# Mutating a nanobody against ribosomal protein bS16

The target is bacterial small ribosomal subunit protein bS16.

Target sequence: MVKLRLMRMGKTKQPTYRVVAADSRSPRNGRFIEIVGHYNPRTEPSEITIDNDKAVAWLQKGAQPTEVVEKLLKISGAWEQFTGAAS

Starting nanobody, numbered sequentially along the chain: QVQLQESGGGLEQAGDSLRLSCAASGLTFSNYVVGWFRQAPGKEREFVAYINWHGGTTYYTNSVKGRFTISRDNAKNTVYLQMNSLKPEDTAVYYCARSRPYTISSNPERYDYWGQGTQVTVSS

All structures and binding effects here are computational predictions, not experimental measurements.

## Ile104Leu

What happens when Ile104, in the binder's CDR3 loop, becomes its isomer leucine?

Prediction: Ile104Leu ranks better and becomes the parent sequence, on which further mutations are made. Leucine keeps the backbone hydrogen bond and contact with target Ile48 but gives up target Ile75 and Ser76, while binder His54 leaves target Gly77. These losses do not explain the gain; leucine's shape may simply fit better.

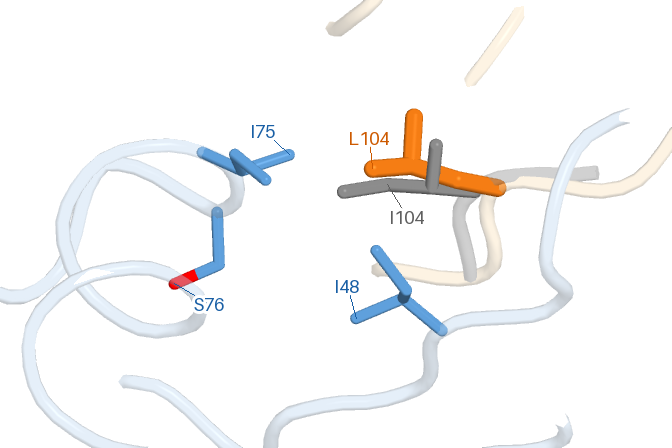
Ile104Leu, with the old side chain gray, the new one orange, and target Ile48, Ile75 and Ser76 blue. The close-ups each come from a single predicted structure, whose polar contacts are dashed; the discussion ignores those that don't recur across predictions.

## Ser106Thr+Arg110Leu

How does CDR3 respond to threonine at 106 and leucine at 110?

Prediction: With Ser106Thr+Arg110Leu, predicted affinity decreases. Threonine still touches target Pro45, and leucine touches target Glu47 but cannot form arginine's salt bridge. Hydrogen bonds from binder Tyr59 to target Glu44 and binder Thr103 to target Thr49 also disappear. The lost charge is a plausible cause, though neither mutation is tested alone.

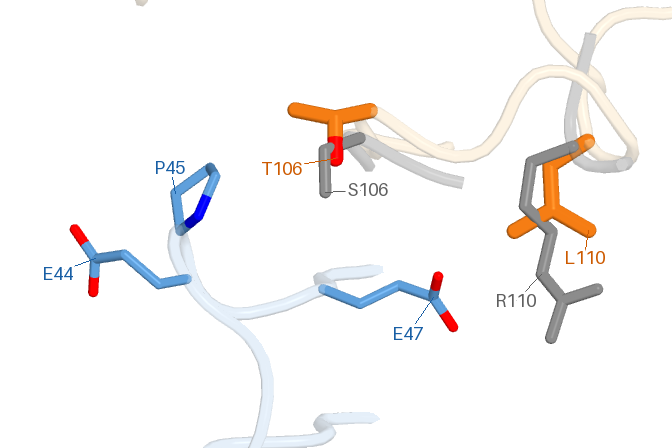
Ser106Thr+Arg110Leu beside target Glu44, Pro45 and Glu47.

## Tyr59Ile+Ser105Asp

What if isoleucine replaces Tyr59 in CDR2 while aspartate replaces Ser105 in CDR3?

Prediction: Tyr59Ile+Ser105Asp ranks far worse, and no reliable complex emerges. In the parent sequence, Tyr59 and Ser105 hydrogen-bond to target Glu44 and Glu47, respectively. Isoleucine lacks tyrosine's ring and hydroxyl, and aspartate may repel the glutamates, so either could contribute.

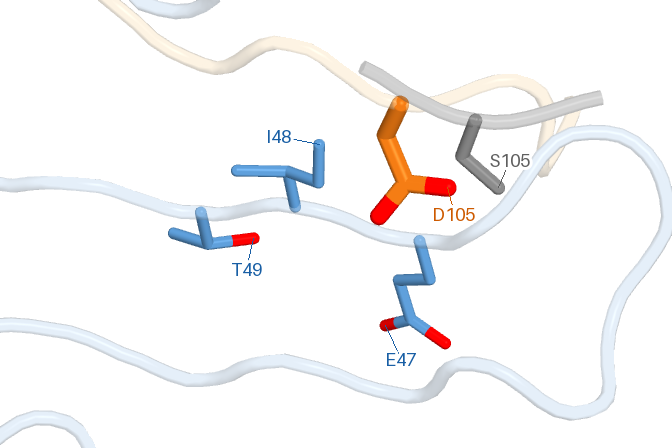
Ser105Asp near target Glu47, Ile48 and Thr49.

## Tyr59Phe+Leu104Ala

What comes of removing the hydroxyl of binder Tyr59 and shortening Leu104?

Prediction: Predicted affinity is much lower for Tyr59Phe+Leu104Ala, and the binder's placement is uncertain. Phenylalanine cannot hydrogen-bond to target Glu44, and alanine offers target Ile48 little hydrophobic surface. Their effects cannot be separated here.

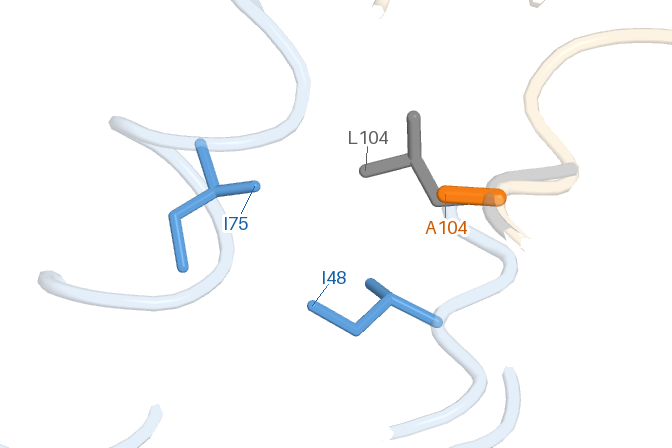
Leu104Ala with target Ile48 and Ile75.

## Tyr102His

How does a smaller, more polar ring fare at CDR3 position 102?

Prediction: The modelled interaction gets weaker with Tyr102His. Tyrosine rests against target Ile50 and Asn52; histidine meets target Ile50 and Asp51 and adds a backbone hydrogen bond to Ile50. That bond apparently does not make up for replacing tyrosine's side chain.

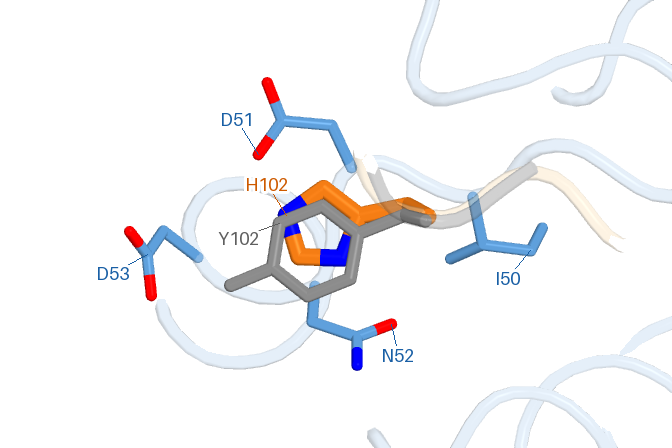
Tyr102His alongside target Ile50, Asp51, Asn52 and Asp53.

## Ser106Val+Arg110Ala

What if CDR3 positions 106 and 110 both carry small nonpolar residues?

Prediction: Ser106Val+Arg110Ala ranks worse, with no dependable bound arrangement. The parent sequence has Ser106 against target Pro45 and Arg110 in a salt bridge with target Glu47. Alanine cannot supply that charge, which may matter, although valine could share the responsibility.

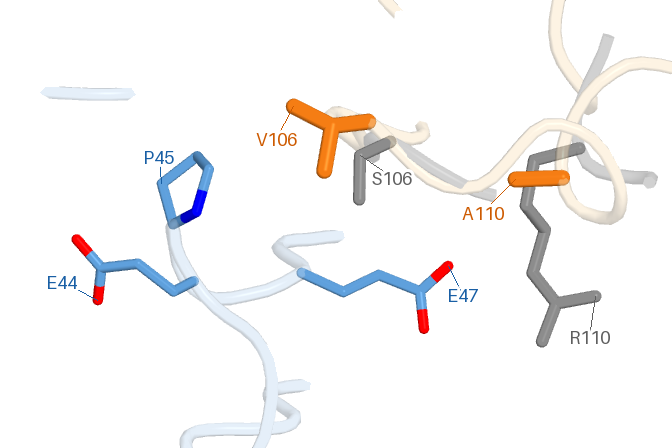
Ser106Val+Arg110Ala near target Glu44, Pro45 and Glu47.

## Tyr102Phe

What changes when binder Tyr102 keeps its ring without the hydroxyl?

Prediction: Tyr102Phe lowers predicted affinity. Phenylalanine retains target Ile50 and Asn52, adds target Asp51 and forms a backbone hydrogen bond with Ile50, so the contacts do not explain the decline. Together with the histidine result, this suggests that the whole phenol group matters.

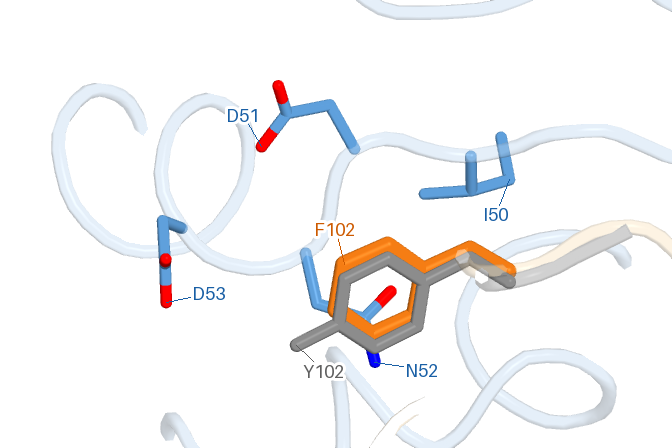
Tyr102Phe beside target Ile50, Asp51, Asn52 and Asp53.

## Tyr50Ile

How does an aliphatic side chain compare with tyrosine at CDR2 position 50?

Prediction: Tyr50Ile ranks about the same and is not kept. Isoleucine only grazes target Pro45, where tyrosine rested. Binder Phe47 now meets that proline, and binder His54 reaches target Ser76 and Gly77. These gains may offset the loss of hydrogen bonds from binder Thr57 and Tyr59 and of binder Ser106's contact with the proline.

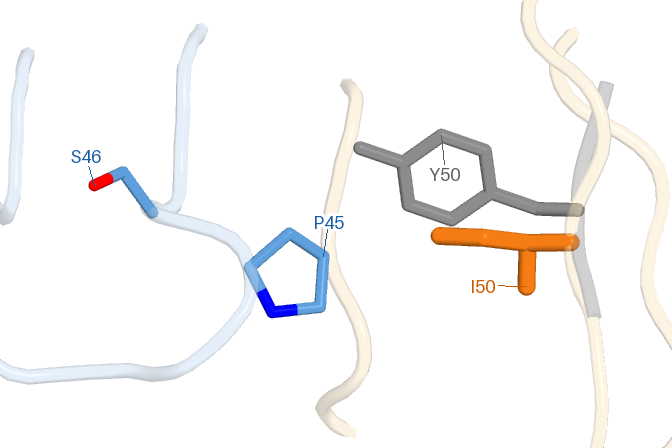
Tyr50Ile with target Pro45 and Ser46.

## Leu104Phe

What does an aromatic ring do at CDR3 position 104?

Prediction: Leu104Phe weakens the modelled interaction. Phenylalanine preserves the backbone bond and contact with target Ile48 and also reaches target Ile75 and Ser76, as the original isoleucine did. Both rank below leucine, suggesting that shape matters more here than extra contact.

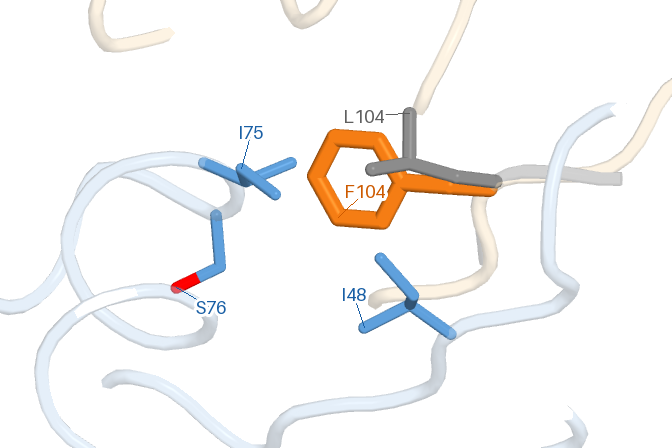
Leu104Phe among target Ile48, Ile75 and Ser76.

## Tyr50Phe

Does removing the hydroxyl from binder Tyr50 make a difference?

Prediction: Predicted affinity is lower with Tyr50Phe. Both rings lie against target Pro45, leaving the result unexplained. A strict need for the hydroxyl seems unlikely, since isoleucine is tolerated.

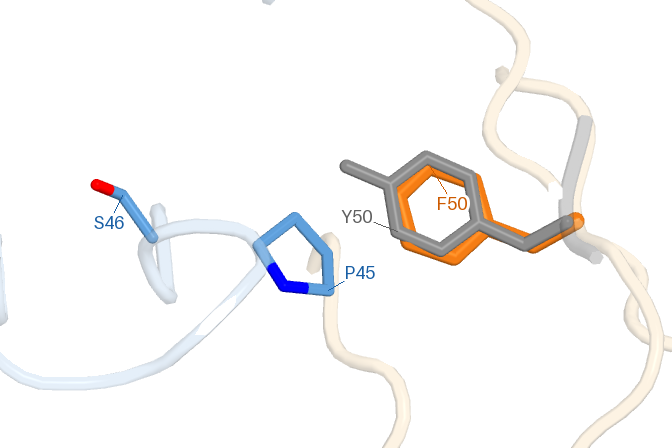
Tyr50Phe next to target Pro45 and Ser46.

## Tyr59Asn

What happens with a short polar side chain at CDR2 position 59?

Prediction: Tyr59Asn ranks worse. Asparagine still touches target Pro45, now joined by binder Phe47, but loses both the hydrogen bond and the contact with target Glu44. It is probably too short to span both target residues.

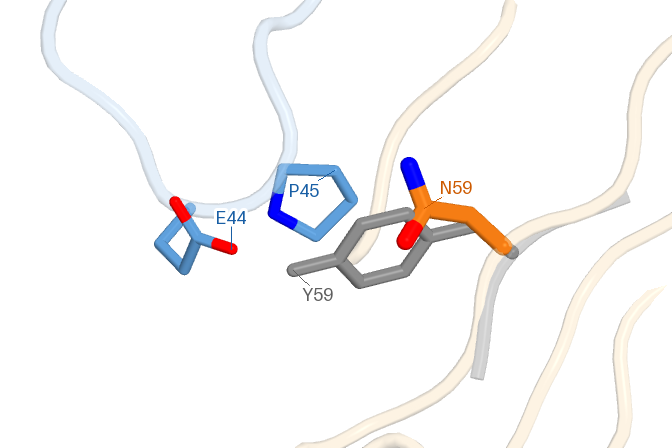
Tyr59Asn with target Glu44 and Pro45.

## Tyr59Trp

And with a larger ring at the same binder position?

Prediction: Tyr59Trp leaves predicted affinity essentially unchanged, and the parent sequence stays. Tryptophan covers target Glu44 and Pro45 without tyrosine's hydrogen bond. A broad aromatic surface can apparently stand in for that bond.

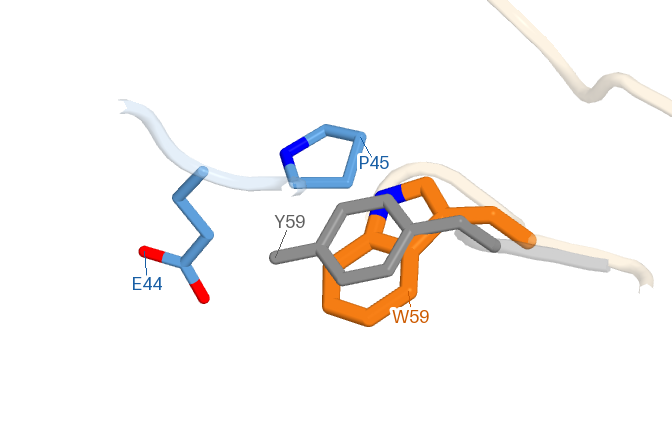
Tyr59Trp beside target Glu44 and Pro45.

## Thr57Gln

How does a longer polar residue fare at CDR2 position 57?

Prediction: Predicted affinity decreases with Thr57Gln. Threonine hydrogen-bonds to the backbone of Ile75, in a target helix, whereas glutamine merely touches that residue. The short hydroxyl-bearing side chain seems better placed than a flexible amide.

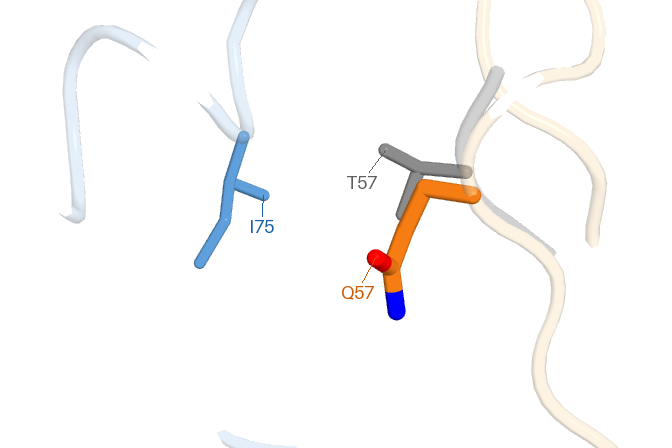
Thr57Gln next to target Ile75.

## Thr103Tyr

What if CDR3 position 103 carries its hydroxyl on a ring?

Prediction: Thr103Tyr ranks far worse, and the binder cannot be placed with confidence. Threonine hydrogen-bonds to Thr49 on the target strand. Tyrosine may be too bulky to sit there in the same way.

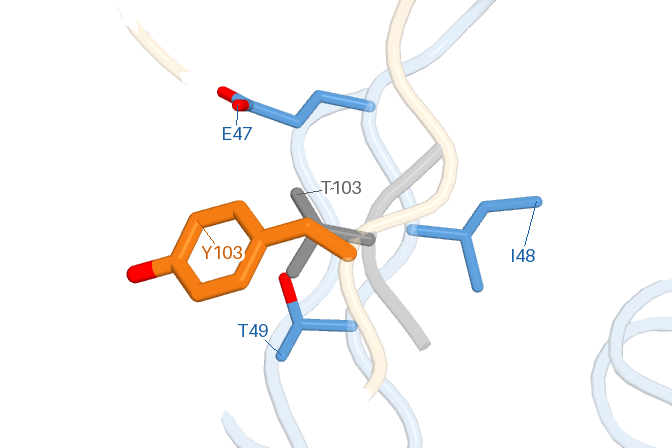
Thr103Tyr near target Glu47, Ile48 and Thr49.

## Pro101Phe

What follows when phenylalanine replaces the proline at CDR3 position 101?

Prediction: The modelled interaction gets stronger, and Pro101Phe joins Ile104Leu in the parent sequence. Proline only brushes target Thr49; phenylalanine lies against target Asp51, and the binder shifts. Binder Trp53 and Tyr102 gain hydrogen bonds to the backbone of target Ile75, and Trp53 also meets target Gly77.

Meanwhile, binder Thr57 and Thr103 lose their hydrogen bonds to the target, and binder Ser106 leaves target Pro45. Removing proline's backbone constraint may let the loop settle differently, so the benefit need not come from the ring itself.

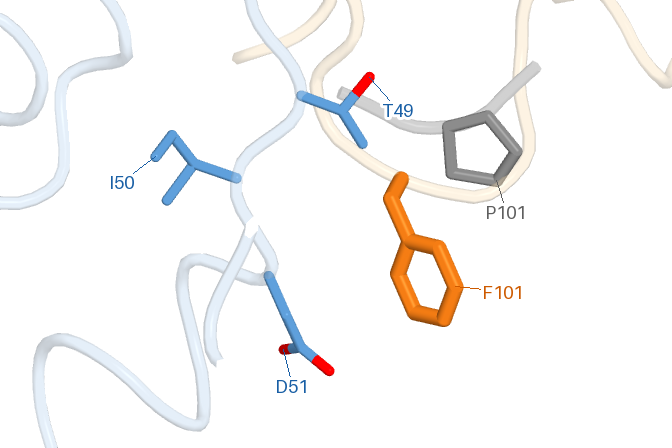
Pro101Phe alongside target Thr49, Ile50 and Asp51.

## Phe101Lys+Ser105Val

How does CDR3 fare with lysine at 101 and valine at 105?

Prediction: Predicted affinity falls sharply with Phe101Lys+Ser105Val. Lysine gives up target Asp51 and scarcely reaches target Asp53, despite their opposite charge. Valine touches target Glu47 without serine's hydrogen bond.

The binder shifts again: its Trp53 and Tyr102 lose their bonds to target Ile75, Tyr102 trades target Ser76 for target Asp51 and Asn52, and its Leu104 meets target Ile75. Either mutation could drive the decline.

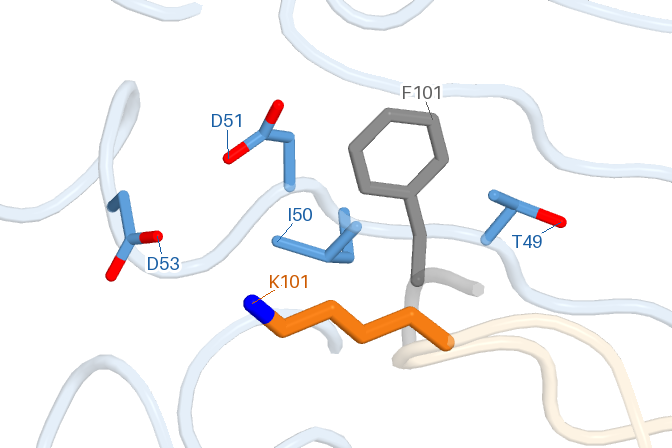
Phe101Lys with target Thr49, Ile50, Asp51 and Asp53.

## Phe101Ile+Glu109Arg

What about isoleucine at 101 with a charge reversal at 109, also in CDR3?

Prediction: Phe101Ile+Glu109Arg increases predicted affinity, and both mutations enter the parent sequence. Isoleucine keeps the contact with target Asp51 and adds target Thr49. Neither residue at binder position 109 makes a lasting target contact. Isoleucine may fit the strand better, and arginine may complement this acidic site from a distance, but neither effect is isolated.

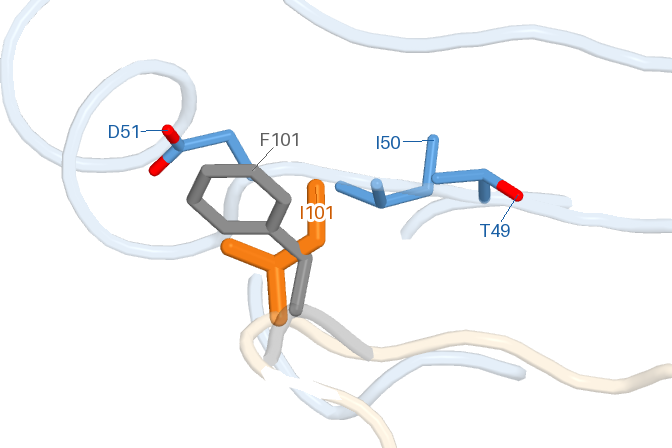
Phe101Ile beside target Thr49, Ile50 and Asp51.

## Asn52His+Leu104Gly

What results from histidine at CDR2 position 52 and glycine at CDR3 position 104?

Prediction: Asn52His+Leu104Gly ranks far worse and yields no trustworthy complex. In the parent sequence, binder Asn52 hydrogen-bonds to the backbone of target Ile75, and Leu104 sits against target Ile48. Histidine may disturb that bond, while glycine removes the side chain and may loosen the loop.

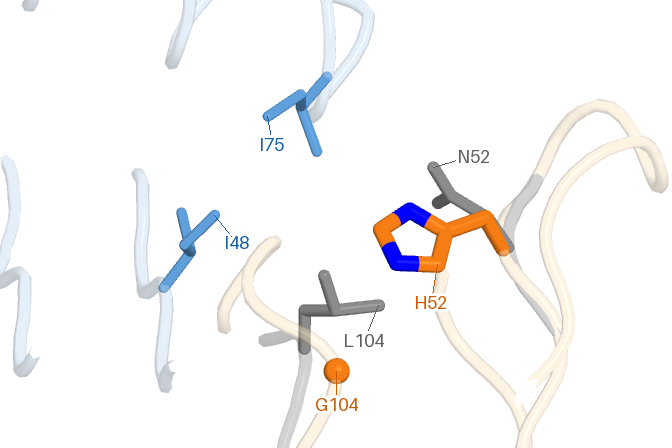
Asn52His+Leu104Gly laid onto the parent sequence's pose, with target Ile48 and Ile75.

## Which design ranks highest?

The design carrying Pro101Ile+Ile104Leu+Glu109Arg ranks far better than the starting nanobody, and its interface is predicted with confidence.

Final sequence: QVQLQESGGGLEQAGDSLRLSCAASGLTFSNYVVGWFRQAPGKEREFVAYINWHGGTTYYTNSVKGRFTISRDNAKNTVYLQMNSLKPEDTAVYYCARSRIYTLSSNPRRYDYWGQGTQVTVSS

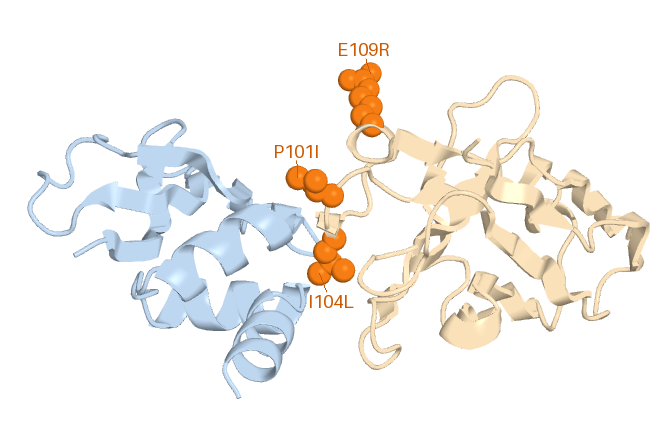
The final complex, with the target pale blue, the binder pale orange, and the side chains of Pro101Ile+Ile104Leu+Glu109Arg as orange spheres.

## What does this target want from a binder?

The predictions favor a CDR3 that pairs with the target strand, with backbone hydrogen bonds from binder Tyr102 and Leu104 to target Ile50 and Ile48. Tyrosine and leucine rank best among the residues tried there. Binder position 101 favors a hydrophobic replacement for proline, with isoleucine best when accompanied by Arg109.

Target Glu47 appears to suit a hydroxyl and a positive charge, supplied by binder Ser105 and Arg110. The target's Glu44 and Pro45 loop favors tyrosine or tryptophan at binder position 59, with tyrosine or isoleucine at 50. At the target helix, binder Asn52, Trp53 and Tyr102 offer hydrogen-bond donors to the backbone of Ile75.

The predictions disfavor phenylalanine at binder positions 50, 102 and 104, as well as Thr57Gln, Tyr59Asn, Tyr102His and especially Thr103Tyr. Designs that shrink Leu104 or replace Ser105 or Arg110 also rank worse, though that evidence comes only from paired mutations.